Nanobody mutations against an Immunity protein 40 domain-containing protein

The target is an Immunity protein 40 domain-containing protein from Pseudomonadota: MSDLDLLPKYLADKSISEQEIVLPTAEAIEAIDILESQGYLVLGWEGWVKSSNGVIGHQNAPQGTISLEGLSVASAAQLCRETIQKEAAQWLTSNQGSKDELHICITV

The starting nanobody, numbered sequentially along its chain: EVKLVESGGGLVQPGGSLRLSCAASGSISSFNVMGWYRQTPGKQRDLVADIFEDGVAFYGDSVKGRFTISRDNTKNTVYLQMNSLKPEDTAVYYCYGFDLDAGSYWGQGTQVTVSS

This is the structural model for those sequences.
Amino acid sequence: MSDLDLLPKYLADKSISEQEIVLPTAEAIEAIDILESQGYLVLGWEGWVKSSNGVIGHQNAPQGTISLEGLSVASAAQLCRETIQKEAAQWLTSNQGSKDELHICITV
Amino acid sequence: EVKLVESGGGLVQPGGSLRLSCAASGSISSFNVMGWYRQTPGKQRDLVADIFEDGVAFYGDSVKGRFTISRDNTKNTVYLQMNSLKPEDTAVYYCYGFDLDAGSYWGQGTQVTVSS
Repeated sequence: MSDLDLLPKYLADKSISEQEIVLPTAEAIEAIDILESQGYLVLGWEGWVKSSNGVIGHQNAPQGTISLEGLSVASAAQLCRETIQKEAAQWLTSNQGSKDELHICITV
Repeated sequence: EVKLVESGGGLVQPGGSLRLSCAASGSISSFNVMGWYRQTPGKQRDLVADIFEDGVAFYGDSVKGRFTISRDNTKNTVYLQMNSLKPEDTAVYYCYGFDLDAGSYWGQGTQVTVSS
């Protein structure tokens, strides 16, 4: 019923959303690898930031990608991994000392 | 306006070779991914090969070892060298480009026919 059903339970349980795949950076990359191996086209990603008080928002979050529709399964996955890695690194540099936690929302 | 223009298609005997070229023109100076898809009537477009700016390339299973993709970023052009062609390679071949800011672009397609 949700995109989380596409993931093994140990990863799905780490999502901060009950309906969407919203995972910390390393787990998001693992999810992309799994989705790719199962032949699913990852349509894109965007950043979600969870504040220390539990509020989730997009302000100061990486914007992620536009729709990746049209790319091959392998190329969409590769582009997601590369852009996530780059933008997460930039976010960490810009937010040194913050207790906020970056998560990656993956659209399938 | 962005255009992708294919060339190099045609008729060839089994075992032969063709080289496709696709030049991009317009406001996009470089695509993140360029490549080739092919389509036969009644089927979805299938990946033949695509290539990132840094040279990382992906190939469809049916063409690995026979086709080689390359690109010239200074000319905004992607190439497909097709060797050991088979009748199953007969299709319309579409150039494809993807830009992270502007999205997907497709060429008009060029026919490749492999027939004895």

Every structure and every effect on binding described here comes from computation, not experiment.

Candidate 1. G103M ranks far lower than the starting design, our first incumbent. This CDR3 glycine only grazes the target's I66, yet with methionine the complex cannot be modelled reliably. Perhaps the loop needs glycine's small size or backbone freedom.

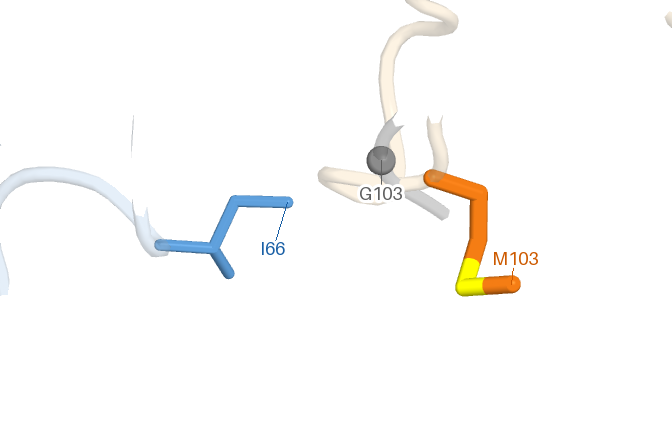
G103M overlaid on the starting pose near target I66, with the old side chain gray, the new one orange and target residues blue. These views use one predicted model apiece and draw its polar contacts as dashes; the discussion ignores those that don't recur across predictions.

Candidate 2. F58R+F98L is predicted to diminish binding sharply. In the incumbent, CDR2's F58 rests against target A74 and Q78, while CDR3's F98 fills a hydrophobic patch of I66, L68, L71 and L79. Without these rings no dependable pose emerges, though we cannot apportion the blame.

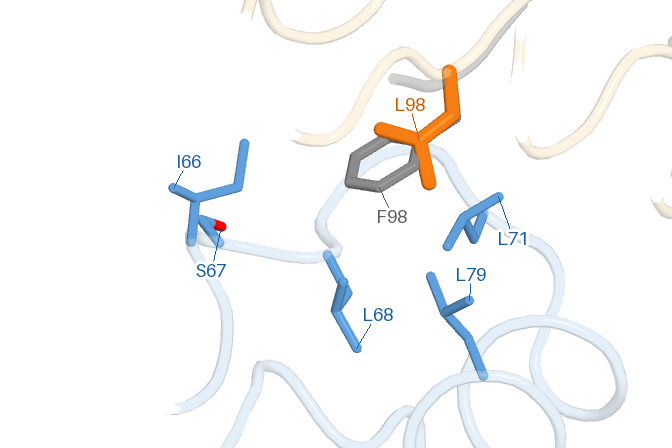
F98L overlaid on the starting pose, with target I66, L68, L71 and L79.

Candidate 3. With F58T alone, the design ranks far lower. Again the binder's placement is uncertain. Threonine is small and partly polar, and probably makes a poor cover for the target helix at A74 and Q78.

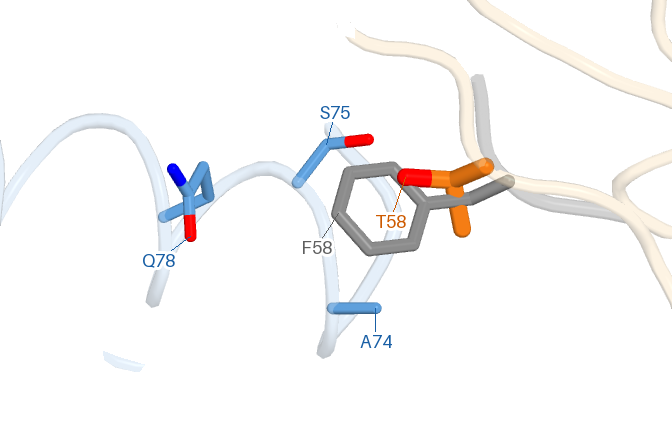
F58T beside target A74, S75 and Q78.

Candidate 4. F58T+F98I also ranks far below the incumbent. With no trustworthy pose, we cannot see how isoleucine sits in F98's patch. F58T does this much damage by itself, so we learn little about F98I.

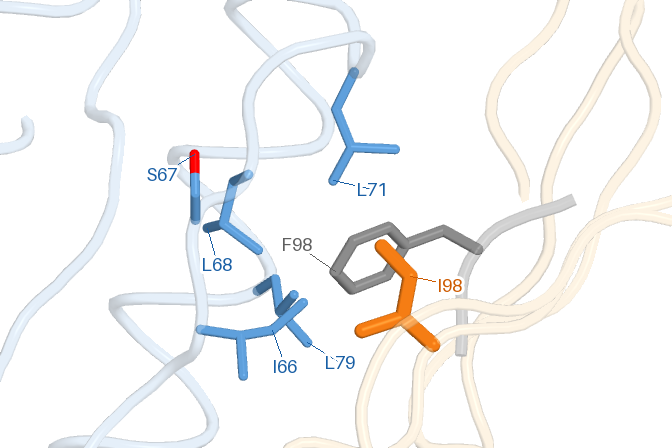
F98I among target I66, L68, L71 and L79.

Candidate 5. Under V33L+Y96V, the modelled interaction gets weaker. In CDR1, leucine keeps valine's contact with target L71. In CDR3, Y96 lies against target G70 and L71 and hydrogen-bonds to their backbone, whereas valine makes no lasting contact. Bonds from binder Y37 and S104 to the backbone of target G70 and E69 also vanish. The tyrosine's loss is the likelier cause, but it is not tested alone.

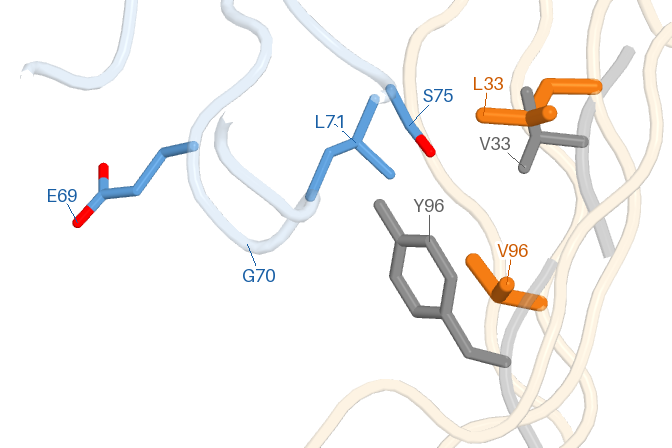
Y96V and V33L near target E69, G70, L71 and S75.

Candidate 6. F52Q+L100V is predicted to diminish binding greatly. CDR2's F52 covers S75, Q78 and L79 on the target helix, and CDR3's L100 also meets L79. The variant has no convincing pose, possibly because a polar amide and a shorter side chain together leave that leucine poorly covered.

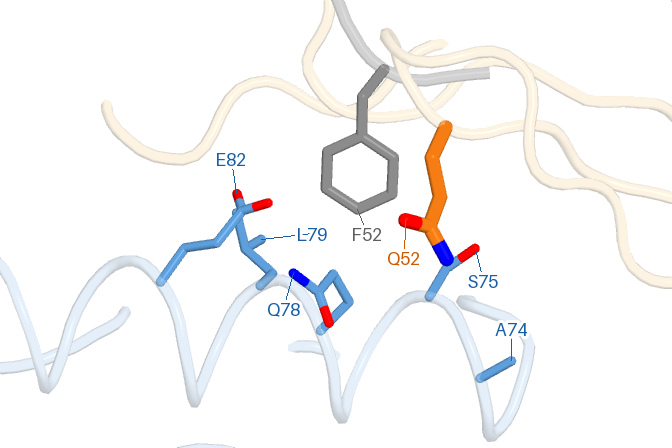
F52Q facing target S75, Q78, L79 and E82.

Candidate 7. F52M+L100R ranks higher and becomes the incumbent. Flexible, nonpolar methionine keeps the ring's contacts with target S75, Q78 and L79, and binder V33 now touches S75. R100 leaves target L79 to lie against T83, hydrogen-bond to the G64 backbone and form a salt bridge with E87. A long cationic side chain suits this acidic spot and plausibly explains the gain, although the two mutations arrive together.

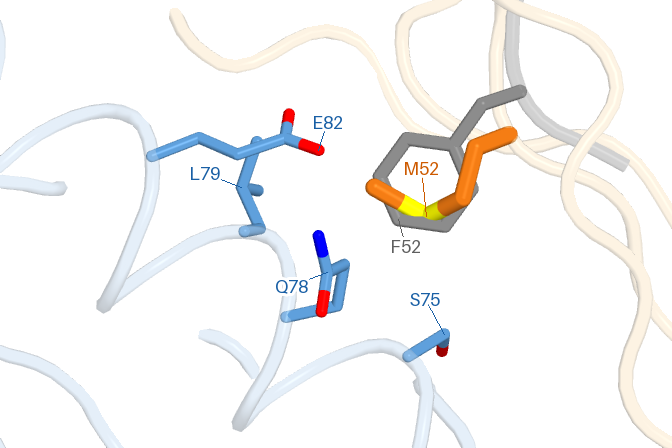
F52M against target S75, Q78, L79 and E82.

Candidate 8. A102V leaves the modelled interaction essentially unchanged and is not kept. Alanine and valine both just brush target I66, so the added bulk in CDR3 finds little to grip.

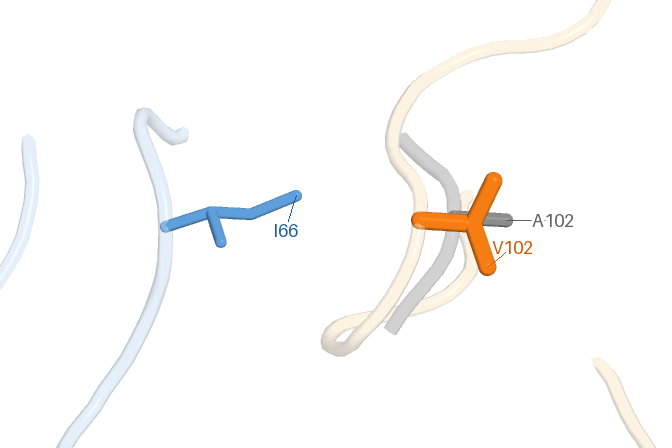
A102V near target I66.

Candidate 9. With F98S, the design ranks far lower. No reliable pose remains, and this time the mutation at 98 stands alone. A small hydroxyl side chain presumably cannot replace the ring that covers target I66, L68, L71 and L79.

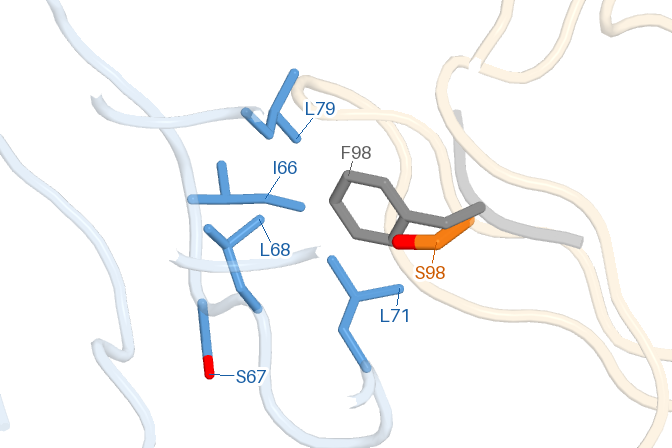
F98S with target I66, L68, L71 and L79.

Candidate 10. D99G ranks about level with the incumbent, which stays. Either residue at this CDR3 position merely skims target I66, suggesting that the carboxylate contributes little.

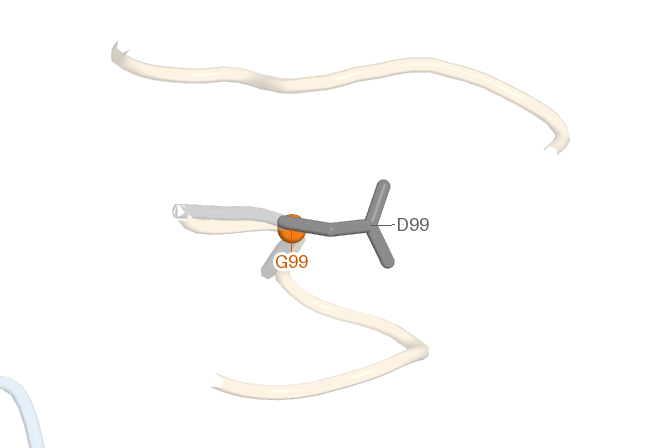
D99G, with no target residue close enough to be drawn.

Candidate 11. F58I+D101H is predicted to boost binding, and both mutations carry forward. I58 keeps contact with target A74 and S75 but gives up Q78. In CDR3, H101 settles against target Q63, where aspartate only grazed I66. The surroundings shift too: binder V33 moves from target L71 and S75 to L79, and Y37 loses its bond to G70. The backbone of binder D54 gains a hydrogen bond to target E82, while binder E53 comes near that like charge. We cannot credit either mutation alone.

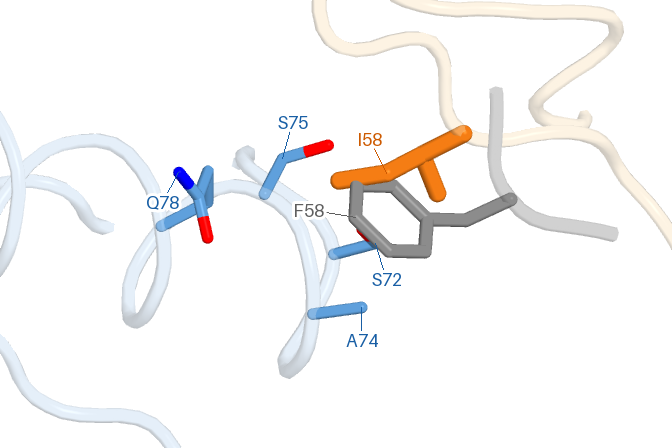
F58I beside target S72, A74, S75 and Q78.

Candidate 12. Y96I+F98H makes the modelled interaction much weaker. I96 hardly reaches target L71, on which the tyrosine rests. H98 retains L68 and L71 but loses I66 and L79. Both substitutions thin the cover over the hydrophobic patch, a likely reason for the drop.

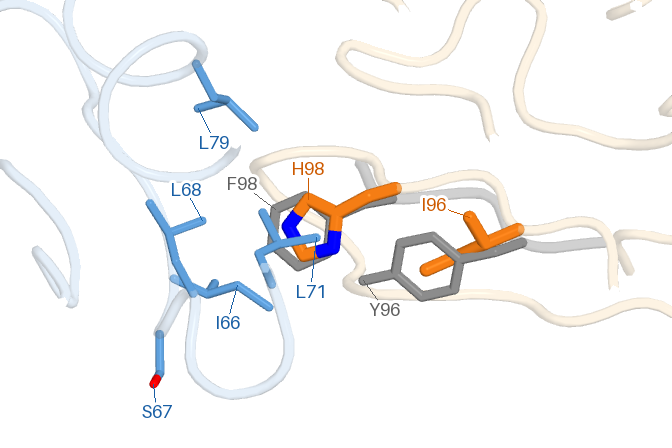
F98H and Y96I with target I66, L68, L71 and L79.

Candidate 13. N32G+E53D ranks far lower. CDR1's N32 leans on target L79, a contact glycine cannot hold. In CDR2, the shorter D53 loses glutamate's salt bridge to target K86 while staying near the negative E82, so it seems to keep the repulsion without the compensation. Binder D54 also loses its hold on E82. Either mutation could be responsible.

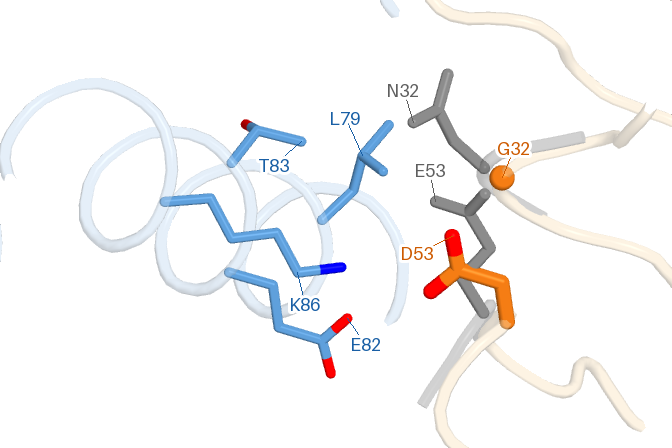
E53D and N32G near target L79, E82, T83 and K86.

Candidate 14. I58L is predicted to diminish binding. Leucine touches the same target residues, A74 and S75, but binder V33 loses L79. The contacts at 58 do not explain the difference; the shifted branch may subtly change how the binder sits.

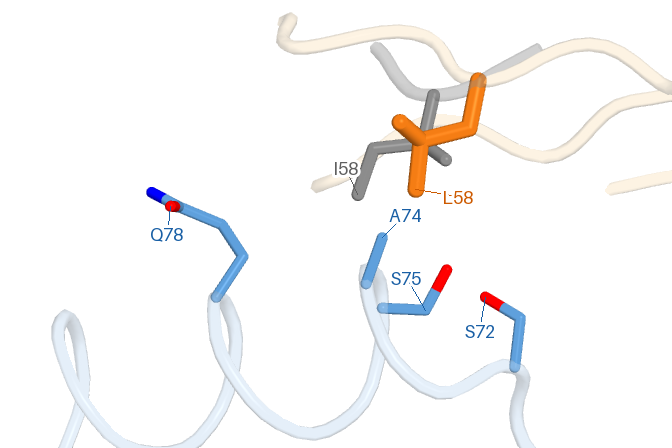
I58L beside target A74, S75 and Q78.

Candidate 15. With A102R, predicted binding holds about steady, and the incumbent stands. Even a long, charged side chain only skirts target I66, so this position appears peripheral.

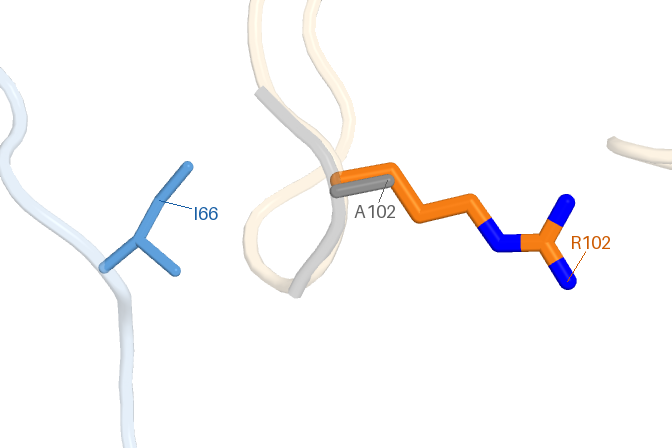
A102R near target I66.

Candidate 16. For I58Q+A102L, the modelled interaction gets much weaker. Q58 keeps target A74 but loses S75, while L102 stays at the fringe of I66. Binder V33 loses target L79, and D54 loses its backbone bond to E82. Since 102 tolerates valine and arginine, the polar glutamine is the stronger suspect.

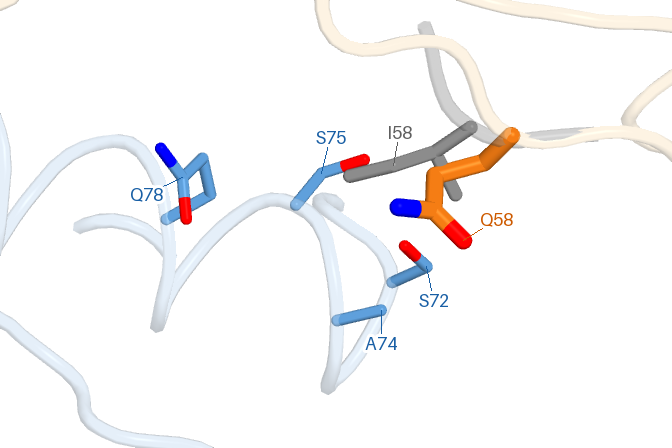
I58Q beside target A74, S75 and Q78.

Candidate 17. D54G+R100W ranks far below the incumbent. In CDR2, G54 lets go of target E82, and binder E53 no longer sits near that charge. Tryptophan still lies along target T65, T83 and E87, and touches G64. But it lacks R100's salt bridge to E87, its hydrogen bonds to the Q63 and G64 backbone, and its backbone pairing with I66. Bulk seems no substitute for these polar links, though D54G may share the blame.

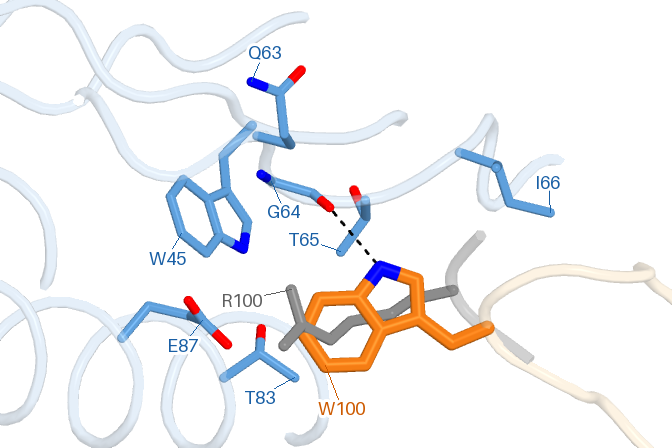
R100W among target Q63, G64, T65, I66, T83 and E87.

Candidate 18. D54S is predicted to boost binding and takes over as incumbent. D54 touches target E82 and bonds to it through the backbone, but sets one negative charge beside another. Neutral serine hydrogen-bonds to E82 without that penalty. Binder M52 now reaches E82 as well, and E53 is no longer close to it. Relief of repulsion is the likely explanation.

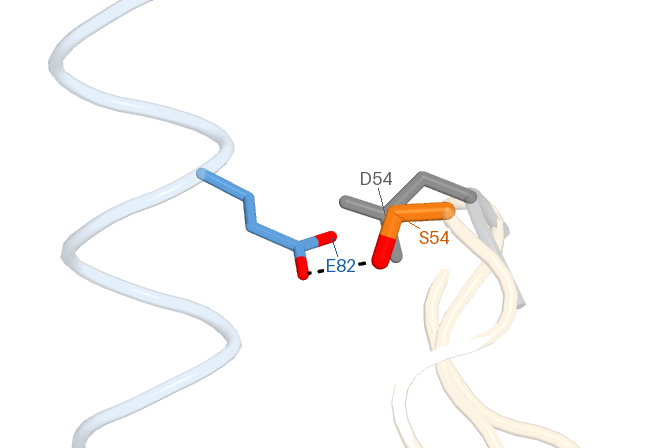
D54S next to target E82.

The best design overall carries F52M+D54S+F58I+L100R+D101H. It ranks far higher than the start, and its predicted interface is confident.

Its sequence: EVKLVESGGGLVQPGGSLRLSCAASGSISSFNVMGWYRQTPGKQRDLVADIMESGVAIYGDSVKGRFTISRDNTKNTVYLQMNSLKPEDTAVYYCYGFDRHAGSYWGQGTQVTVSS

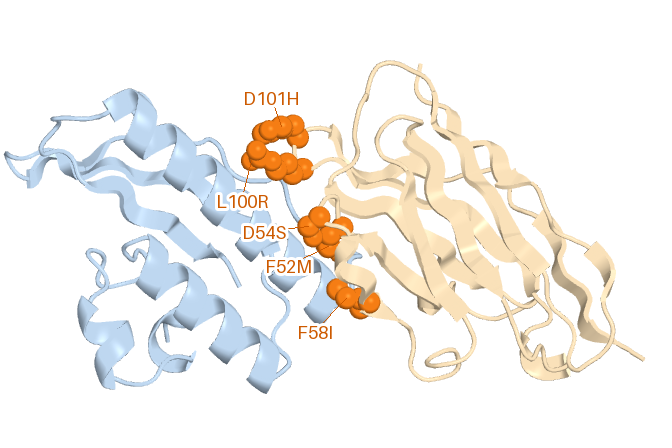
The whole final complex, with the target pale blue, the binder pale orange and the side chains that differ from the start as orange spheres.

So what does this target want? The predictions favor a large hydrophobic ring at binder position 98, covering target I66, L68, L71 and L79. Around it, binder Y96 rests on L71, and N32 and V33 on L79. Along the target helix from A74 to E82, they favor nonpolar side chains of the proper shape: methionine at 52, and isoleucine rather than leucine at 58. Binder V56 adds contact with Q78, and D50 hydrogen-bonds to S75, though neither is varied here.

At the target's acidic residues, the predictions favor complementary partners: a neutral hydrogen-bond donor at binder 54 for E82, and arginine at 100 for E87 and the nearby loop backbone. Binder H101 adds contact with Q63. Of the retained mutations, only D54S is tested alone.

The predictions argue against small or polar replacements at binder 58 and 98, methionine in place of G103, and an acid at 54 facing target E82. Shortening 96, or 32 and 53, is also suspect, on evidence from paired mutations. Binder positions 99 and 102 accept the single substitutions tried but offer no predicted gain.